# A minibinder against a DsrE family protein

The target is a DsrE family protein from Bacillota.

Target sequence: MSNKVLIIIATGEKEKALTGFFFAINSLKNEWFESVKVVLMGPSENLMANNQELQELTSDIFKYESPFACRFIAENNGLSENLVGQGYEVEYVGPIIATFIKAGYLPMVY

Starting binder sequence: SDREEALEIEENVEELLEILKKYGNNSEVSDYALYFDWAYREAIEHLKKGGEEDKKAARDYIHMMRFGLKMMRKVIERLLRRALQ

The two are predicted to dock like this:
Amino acid sequence: MSNKVLIIIATGEKEKALTGFFFAINSLKNEWFESVKVVLMGPSENLMANNQELQELTSDIFKYESPFACRFIAENNGLSENLVGQGYEVEYVGPIIATFIKAGYLPMVY
Amino acid sequence: SDREEALEIEENVEELLEILKKYGNNSEVSDYALYFDWAYREAIEHLKKGGEEDKKAARDYIHMMRFGLKMMRKVIERLLRRALQ
């Protein structure tokens, strides 16, 4: 039974993105799982690049694990420097997602 | 010539093997090693095809190999920091 979680935050909707981030942060803080990985892939990248309130509310994630952000989307929308500056690992995430699912991570999508 | 790309791949693989000798039984390190292995295979496949577009693609995969090593080193740093506490 997998004890590893991959949280994918794709939504551009603030409340749903926060729900995903808070689940990830609480999971990491309380060590509910062996490993938790967080990936931004989609409208969530623009949302997190441009919303200071969300950046502040979710900043605790960087105390535990730097989330990934999709490089293809970040570059196409000019977000890479912003997201890297916040602490995101900006890389091509399709292969990251695929590798971790094959390694037994259970995906959760927001 | 693909000589520069091949040398970079060899250097990345040498670093991976050194990491795995000491930390290969750590599950998070091994998970990033799977990512590295995938990037390695893609880089090799593109270099086999040749051509300028495949050479550009191989360089991206070589970058992904280096990213995997970076993430493994971050895991190791975290392990060492916890051992000191």

All structures and binding effects described here come from computation, and none has been measured.

## Helix 2 and the target's Lys37 and Pro95

The first variant changes the binder's Ser27 to Ala and Glu28 to Ile, and is predicted to leave it less able to bind. Ser27 hydrogen-bonds to target Glu34, and Glu28 forms a salt bridge with target Lys37. Their nonpolar replacements only graze those partners. Losing the polar contacts probably outweighs any relief from removing a negative charge near target Glu65, though the cost cannot be divided between the substitutions. The starting design remains the baseline.

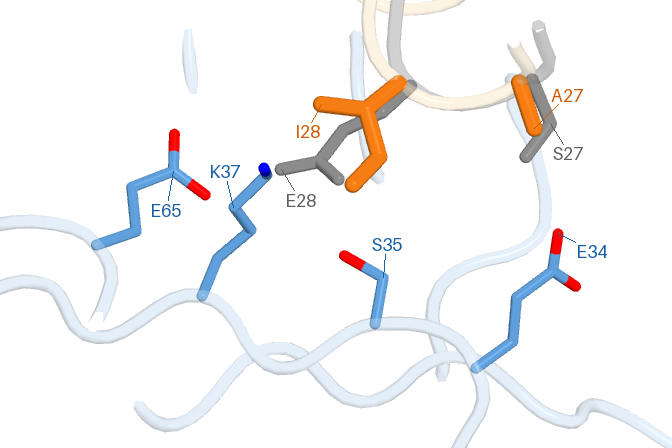
Binder Ser27 to Ala and Glu28 to Ile, with old side chains in gray, new ones in orange, and target Glu34, Ser35, Lys37 and Glu65 in blue. Here and below, any dashes link polar atoms that lie close in one sampled model; the text counts only contacts that most of the models share.

With binder Tyr35 changed to Met, the modelled interaction is essentially undisturbed. The tyrosine lies against target Pro95, Ile96 and Thr99, and methionine keeps Ile96 and Thr99. Elsewhere, binder His63 and Phe67 gain packing against target Glu91 and Ile96, respectively, while binder Met64 leaves target Tyr92. A flexible hydrophobic side chain seems an adequate substitute for the ring, but it offers no advantage, so Tyr35 stays.

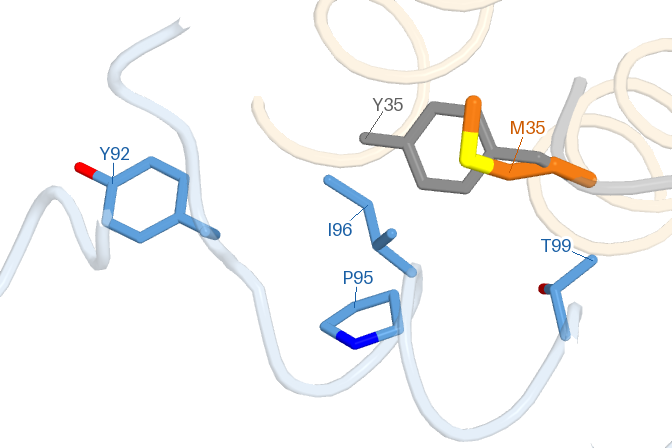
Binder Tyr35 to Met, beside target Tyr92, Pro95, Ile96 and Thr99.

For Leu34 to Gln together with Tyr35 to Pro, predicted binding deteriorates sharply relative to the baseline. Binder Leu34 originally brushes target Thr99 and Ala103, next to the patch covered by Tyr35. The variant cannot be placed reliably on the target, so its contacts are unknown. Proline lacks a backbone amide hydrogen and could distort helix 2, although the glutamine may also contribute. Neither is kept.

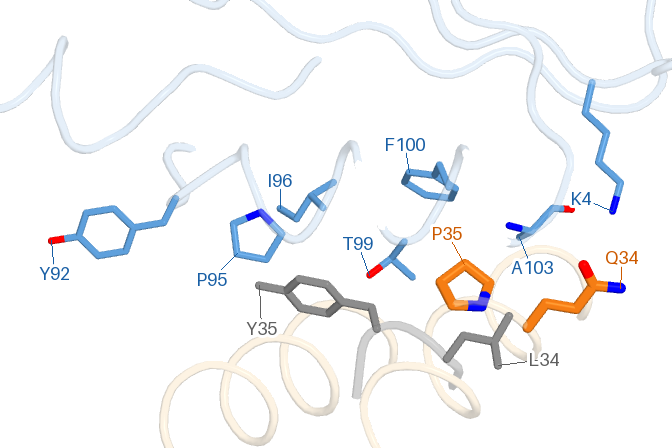
Binder Leu34 to Gln and Tyr35 to Pro, with target residues including Pro95, Ile96, Thr99 and Ala103.

## Helix 3 and the target's Glu89 to Tyr92

Changing binder Met64 to Val is expected to weaken binding. Methionine reaches from helix 3 to the ring of target Tyr92, whereas the valine variant has no dependable bound arrangement. A short, beta-branched side chain may both fall short of the ring and suit the helix less well. The baseline is unchanged.

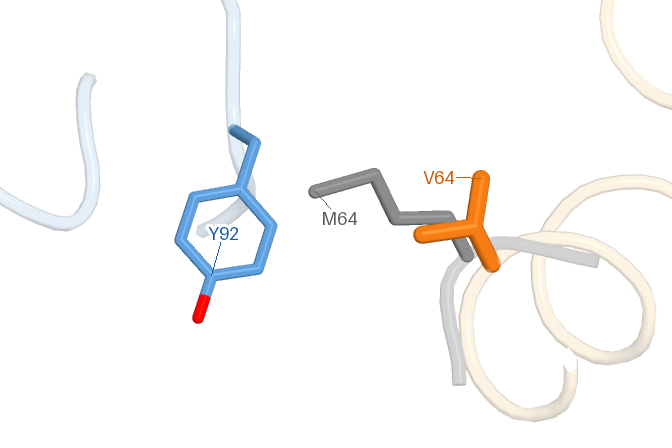
Binder Met64 to Val, beside target Tyr92.

When binder Phe67 becomes Gln, the computed interaction is undermined. The phenyl ring rests against target Phe68, Glu89 and Glu91. Glutamine stays against Glu91 and hydrogen-bonds to Glu89, but gives up Phe68. New polar contacts also link binder Lys74 to target Ser66 and binder Arg82 to target Glu31. These apparently do not repay the lost aromatic packing, and Phe67 is retained.

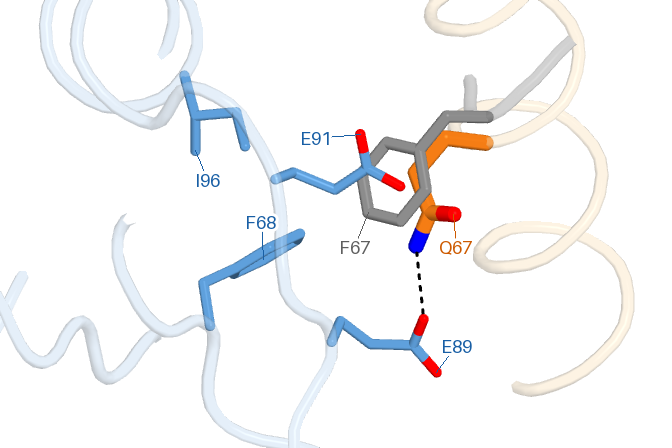
Binder Phe67 to Gln, with target Phe68, Glu89, Glu91 and Ile96.

For binder Met64 to Arg, predicted binding improves over the baseline. Arginine lies against target Tyr92 as methionine does, and binder Phe67 now also reaches target Ile96, although binder Arg78 comes near the like-charged target Lys37. Taken with the valine result, this suggests that position 64 needs reach. Arginine's flat, positive end group may additionally suit an aromatic ring with an acidic neighbor, target Glu91, though no salt bridge appears. Arg64 enters the baseline.

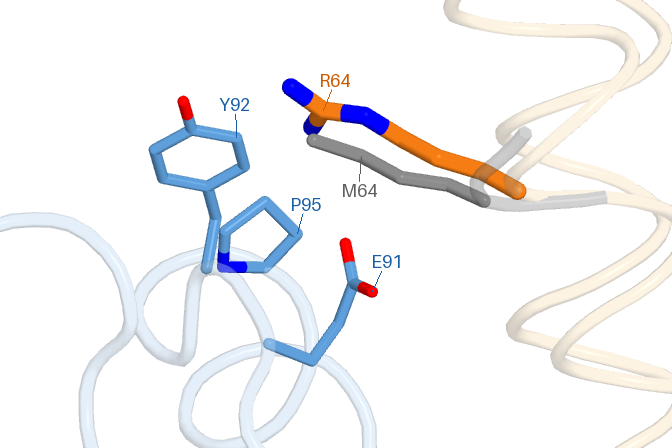
Binder Met64 to Arg, with target Glu91, Tyr92 and Pro95.

The variant combining Lys21 to Glu and Asp60 to Glu is predicted to leave the binder better able to bind. Position 21, on helix 1, has no lasting target contact with either side chain. On helix 3, the longer Glu60 just reaches target Tyr92, where aspartate has no steady partner. Binder Glu28 also gains a hydrogen bond to target Ser35. These small changes do not clearly explain the gain, and neither substitution can be credited alone. Both are carried forward with Arg64.

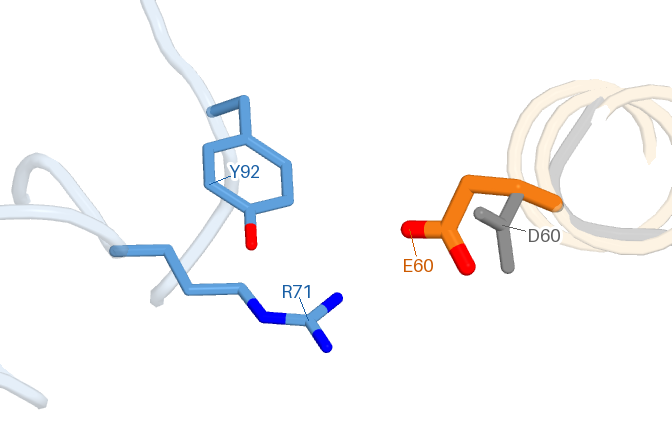
Binder Asp60 to Glu, with target Arg71 and Tyr92.

## The charged patches at target Lys37 and Glu91

With binder Glu28 changed to Ala, the modelled interaction is severely undermined. In the baseline, this glutamate rests against target Ser35, hydrogen-bonds to it and pairs with target Lys37. Alanine makes no sustained contact. Binder Tyr32 also loses a hydrogen bond to target Glu65, while binder Arg78 gains one to the backbone of target Tyr64. Glu28 appears to anchor this end of helix 2, and it stays.

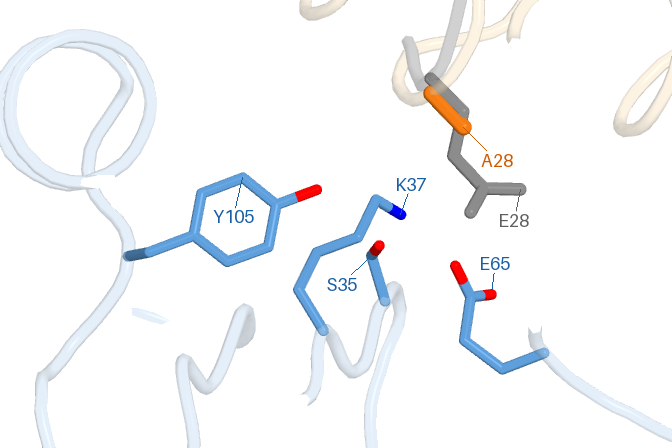
Binder Glu28 to Ala, with target Ser35, Lys37, Glu65 and Tyr105.

For binder His63 to Asp, computed binding falls below the baseline. The histidine, which hydrogen-bonds to target Arg71 and Glu91 in the starting design, by now only skims Glu91. Aspartate loses even that, plausibly because it is short and shares the glutamate's charge. The contacts of binder Tyr32 and Tyr35 also suffer, losing the hydrogen bond to target Glu65 and the packing against target Thr99, respectively. The substitution is dropped.

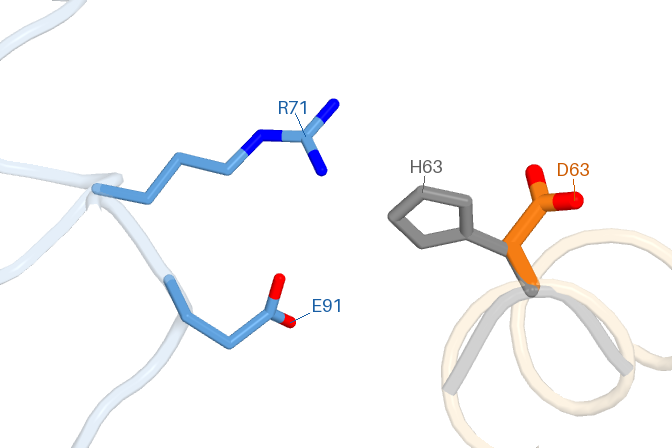
Binder His63 to Asp, with target Arg71 and Glu91.

The Glu28 to Arg variant is expected to leave the binder less able to hold the target. Arginine still lies against target Ser35, but the hydrogen bond there and the salt bridge to target Lys37 are gone. Binder Leu34 gains packing with target Ala103, and binder Arg78 bonds to the backbone of target Tyr64. The retained and added packing may explain why reversing the charge costs less than alanine does. The baseline keeps Glu28.

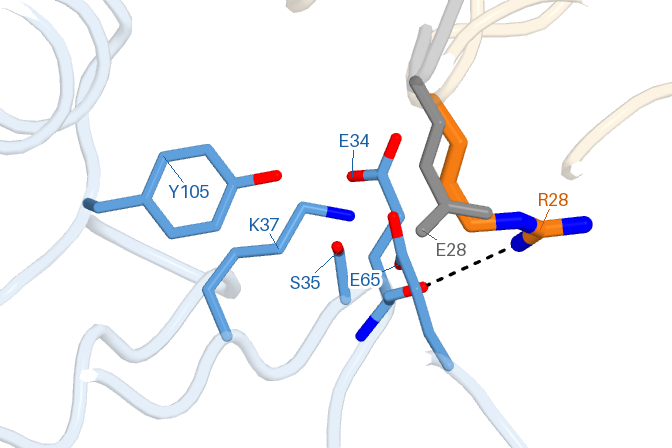
Binder Glu28 to Arg, with target Glu34, Ser35, Lys37, Glu65 and Tyr105.

Changing binder Glu28 to His greatly undermines the predicted interaction. Histidine touches target Ser35 and hydrogen-bonds to the backbone of target Glu34, but does not pair with Lys37, and binder Phe67 slips off target Glu89. Every replacement tried at position 28 loses the salt bridge, making that the likely common cause, though it does not explain the differing penalties. Histidine is not adopted.

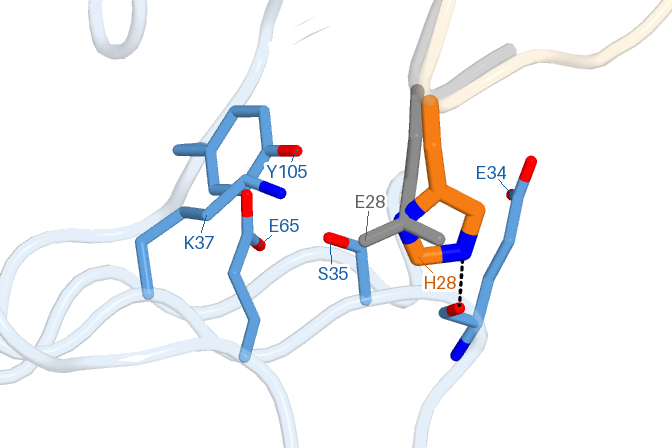
Binder Glu28 to His, with target Glu34, Ser35, Lys37, Glu65 and Tyr105.

## Target Phe68 and its acidic surroundings

For binder Leu34 to Ile with Lys74 to Tyr, modelled binding drops far below the baseline. Ile34 sits more fully against target Thr99 than leucine does, while Tyr74 replaces a salt bridge to target Glu89 with a hydrogen bond. Across the interface, binder Tyr32 switches its hydrogen bond from target Glu65 to Lys37, and binder Arg64 pairs with target Glu91. Binder Glu28 loses its hydrogen bond to target Ser35, and binder Tyr35 leaves Thr99. Either the lost charge or altered packing along helix 2 could be responsible, and neither substitution is kept.

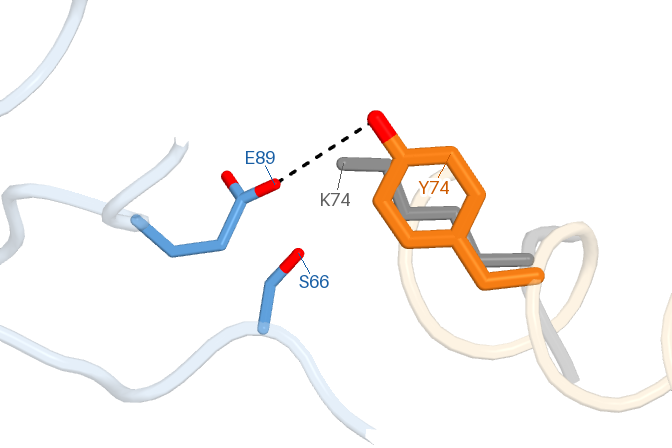
Binder Lys74 to Tyr, with target Ser66 and Glu89.

The Tyr32 to Gln variant is predicted to make the binder far less able to bind. From helix 2, tyrosine fits among target Lys37, Glu65, Phe68 and Phe100 and hydrogen-bonds to Glu65. Glutamine makes only glancing contact with Lys37 and Phe100. Despite some new contacts elsewhere, the losses spread: binder Asp31 gives up target Phe100 and its hydrogen bond to target Tyr105, and binder Tyr35 leaves target Thr99. The ring probably fills this aromatic site and helps seat its neighbors. Tyr32 remains.

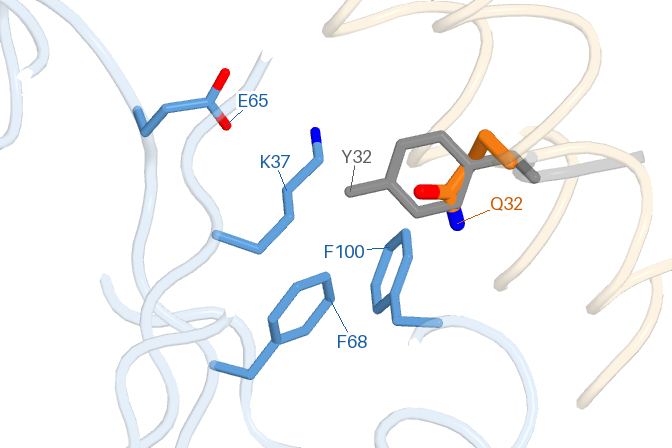
Binder Tyr32 to Gln, with target Lys37, Glu65, Phe68 and Phe100.

When binder Arg78 becomes Glu, the computed interaction weakens. This arginine, toward the end of helix 3, touches target Glu65 only lightly. Glutamate finds no steady partner, and the hydrogen bond from binder Tyr32 to Glu65 disappears. Because charges act at a distance, an acid may be unwelcome here even without close contact. The baseline keeps Arg78.

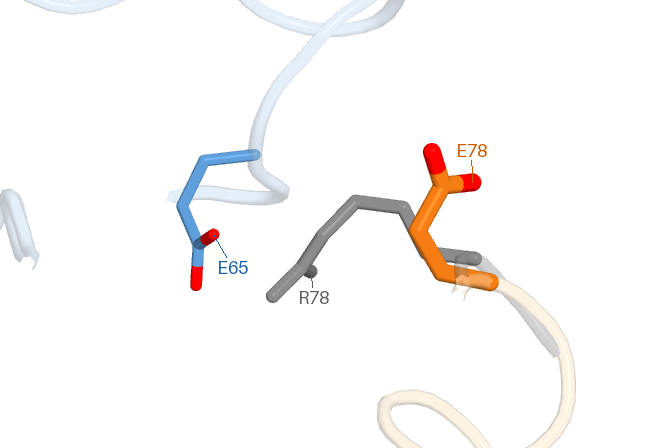
Binder Arg78 to Glu, with target Glu65.

For binder Phe67 to Asn, predicted binding deteriorates steeply. The baseline ring spans target Phe68, Glu89, Glu91 and Ile96, of which asparagine retains only Glu91. Binder Tyr35 also loses target Thr99, while binder Lys74 and Arg78 gain hydrogen bonds to target Ser66 and the Tyr64 backbone, respectively. As with glutamine, peripheral polar contacts seem a poor exchange for a large hydrophobic ring, so Phe67 stays.

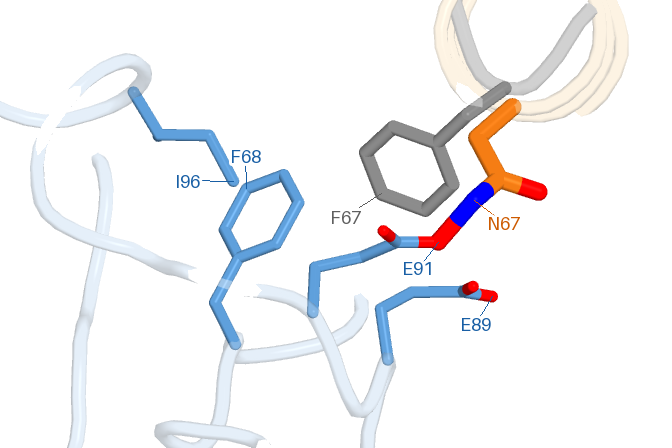
Binder Phe67 to Asn, with target Phe68, Glu89, Glu91 and Ile96.

The His63 to Arg variant is expected to leave the binder much better able to bind. Where histidine only grazes target Glu91, arginine forms a salt bridge with it. That apparently outweighs both the nearby positive charge of target Arg71 and the loss of binder Tyr32's hydrogen bond to target Glu65. Together with the aspartate result, this suggests a preference for length and positive charge at position 63. Arg63 joins the baseline.

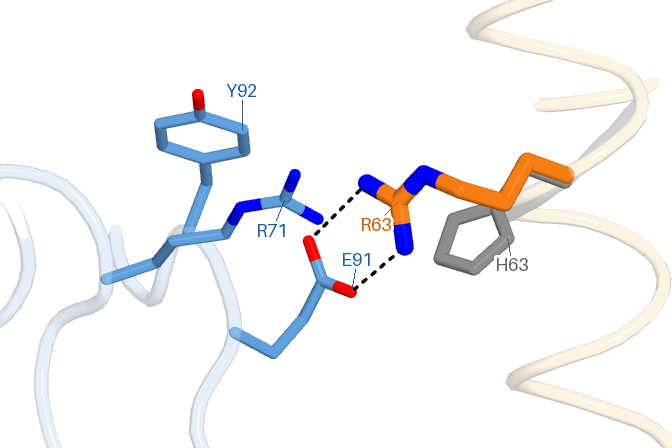
Binder His63 to Arg, with target Arg71, Glu91 and Tyr92.

## The whole interface

The best design carries Lys21 to Glu, Asp60 to Glu, His63 to Arg and Met64 to Arg. Its interface is modelled with confidence, and its predicted binding is far better than that of the starting design.

Final binder sequence: SDREEALEIEENVEELLEILEKYGNNSEVSDYALYFDWAYREAIEHLKKGGEEDKKAAREYIRRMRFGLKMMRKVIERLLRRALQ

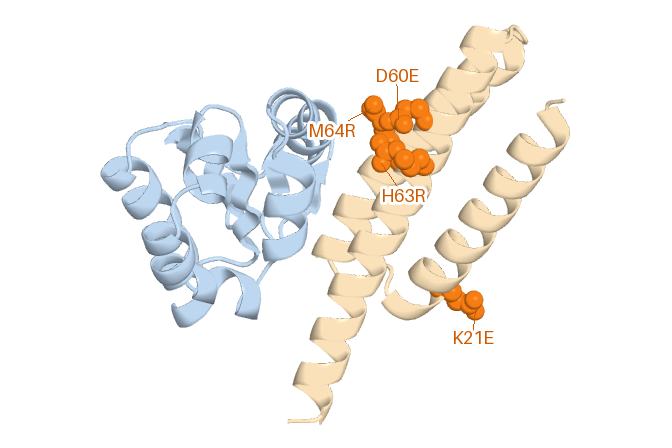
The final complex, with the target in pale blue, the binder in pale orange and side chains that differ from the start as orange spheres.

The predictions favor an aromatic center, with binder Tyr32 against target Phe68 and Phe100, and binder Phe67 against target Phe68 and Ile96. Tyr32's ring seems to matter more than its hydrogen bond, which the best design lacks. Binder position 35 accepts either Tyr or Met over target Ile96 and Thr99. Binder Trp38 covers target Pro95 and binder Asp31 pairs with target Lys4, though neither is tested by substitution.

Around that center, the predictions favor complementary charges on side chains long enough to reach their partners. Helix 2 does best with Glu28 facing target Lys37. Helix 3 does best with a largely basic face: Arg63 pairs with target Glu91, Arg64 lies against target Tyr92, Lys70 and Lys74 meet target Glu89, and Arg82 reaches target Glu31.

The changes to avoid, as modelled, are polar amides at binder positions 32 and 67, loss of the acid at 28, acids at 63 or 78, and a short, branched residue at 64. Proline within helix 2 and loss of the charge at 74 are also suspect, although each is tried only alongside another substitution.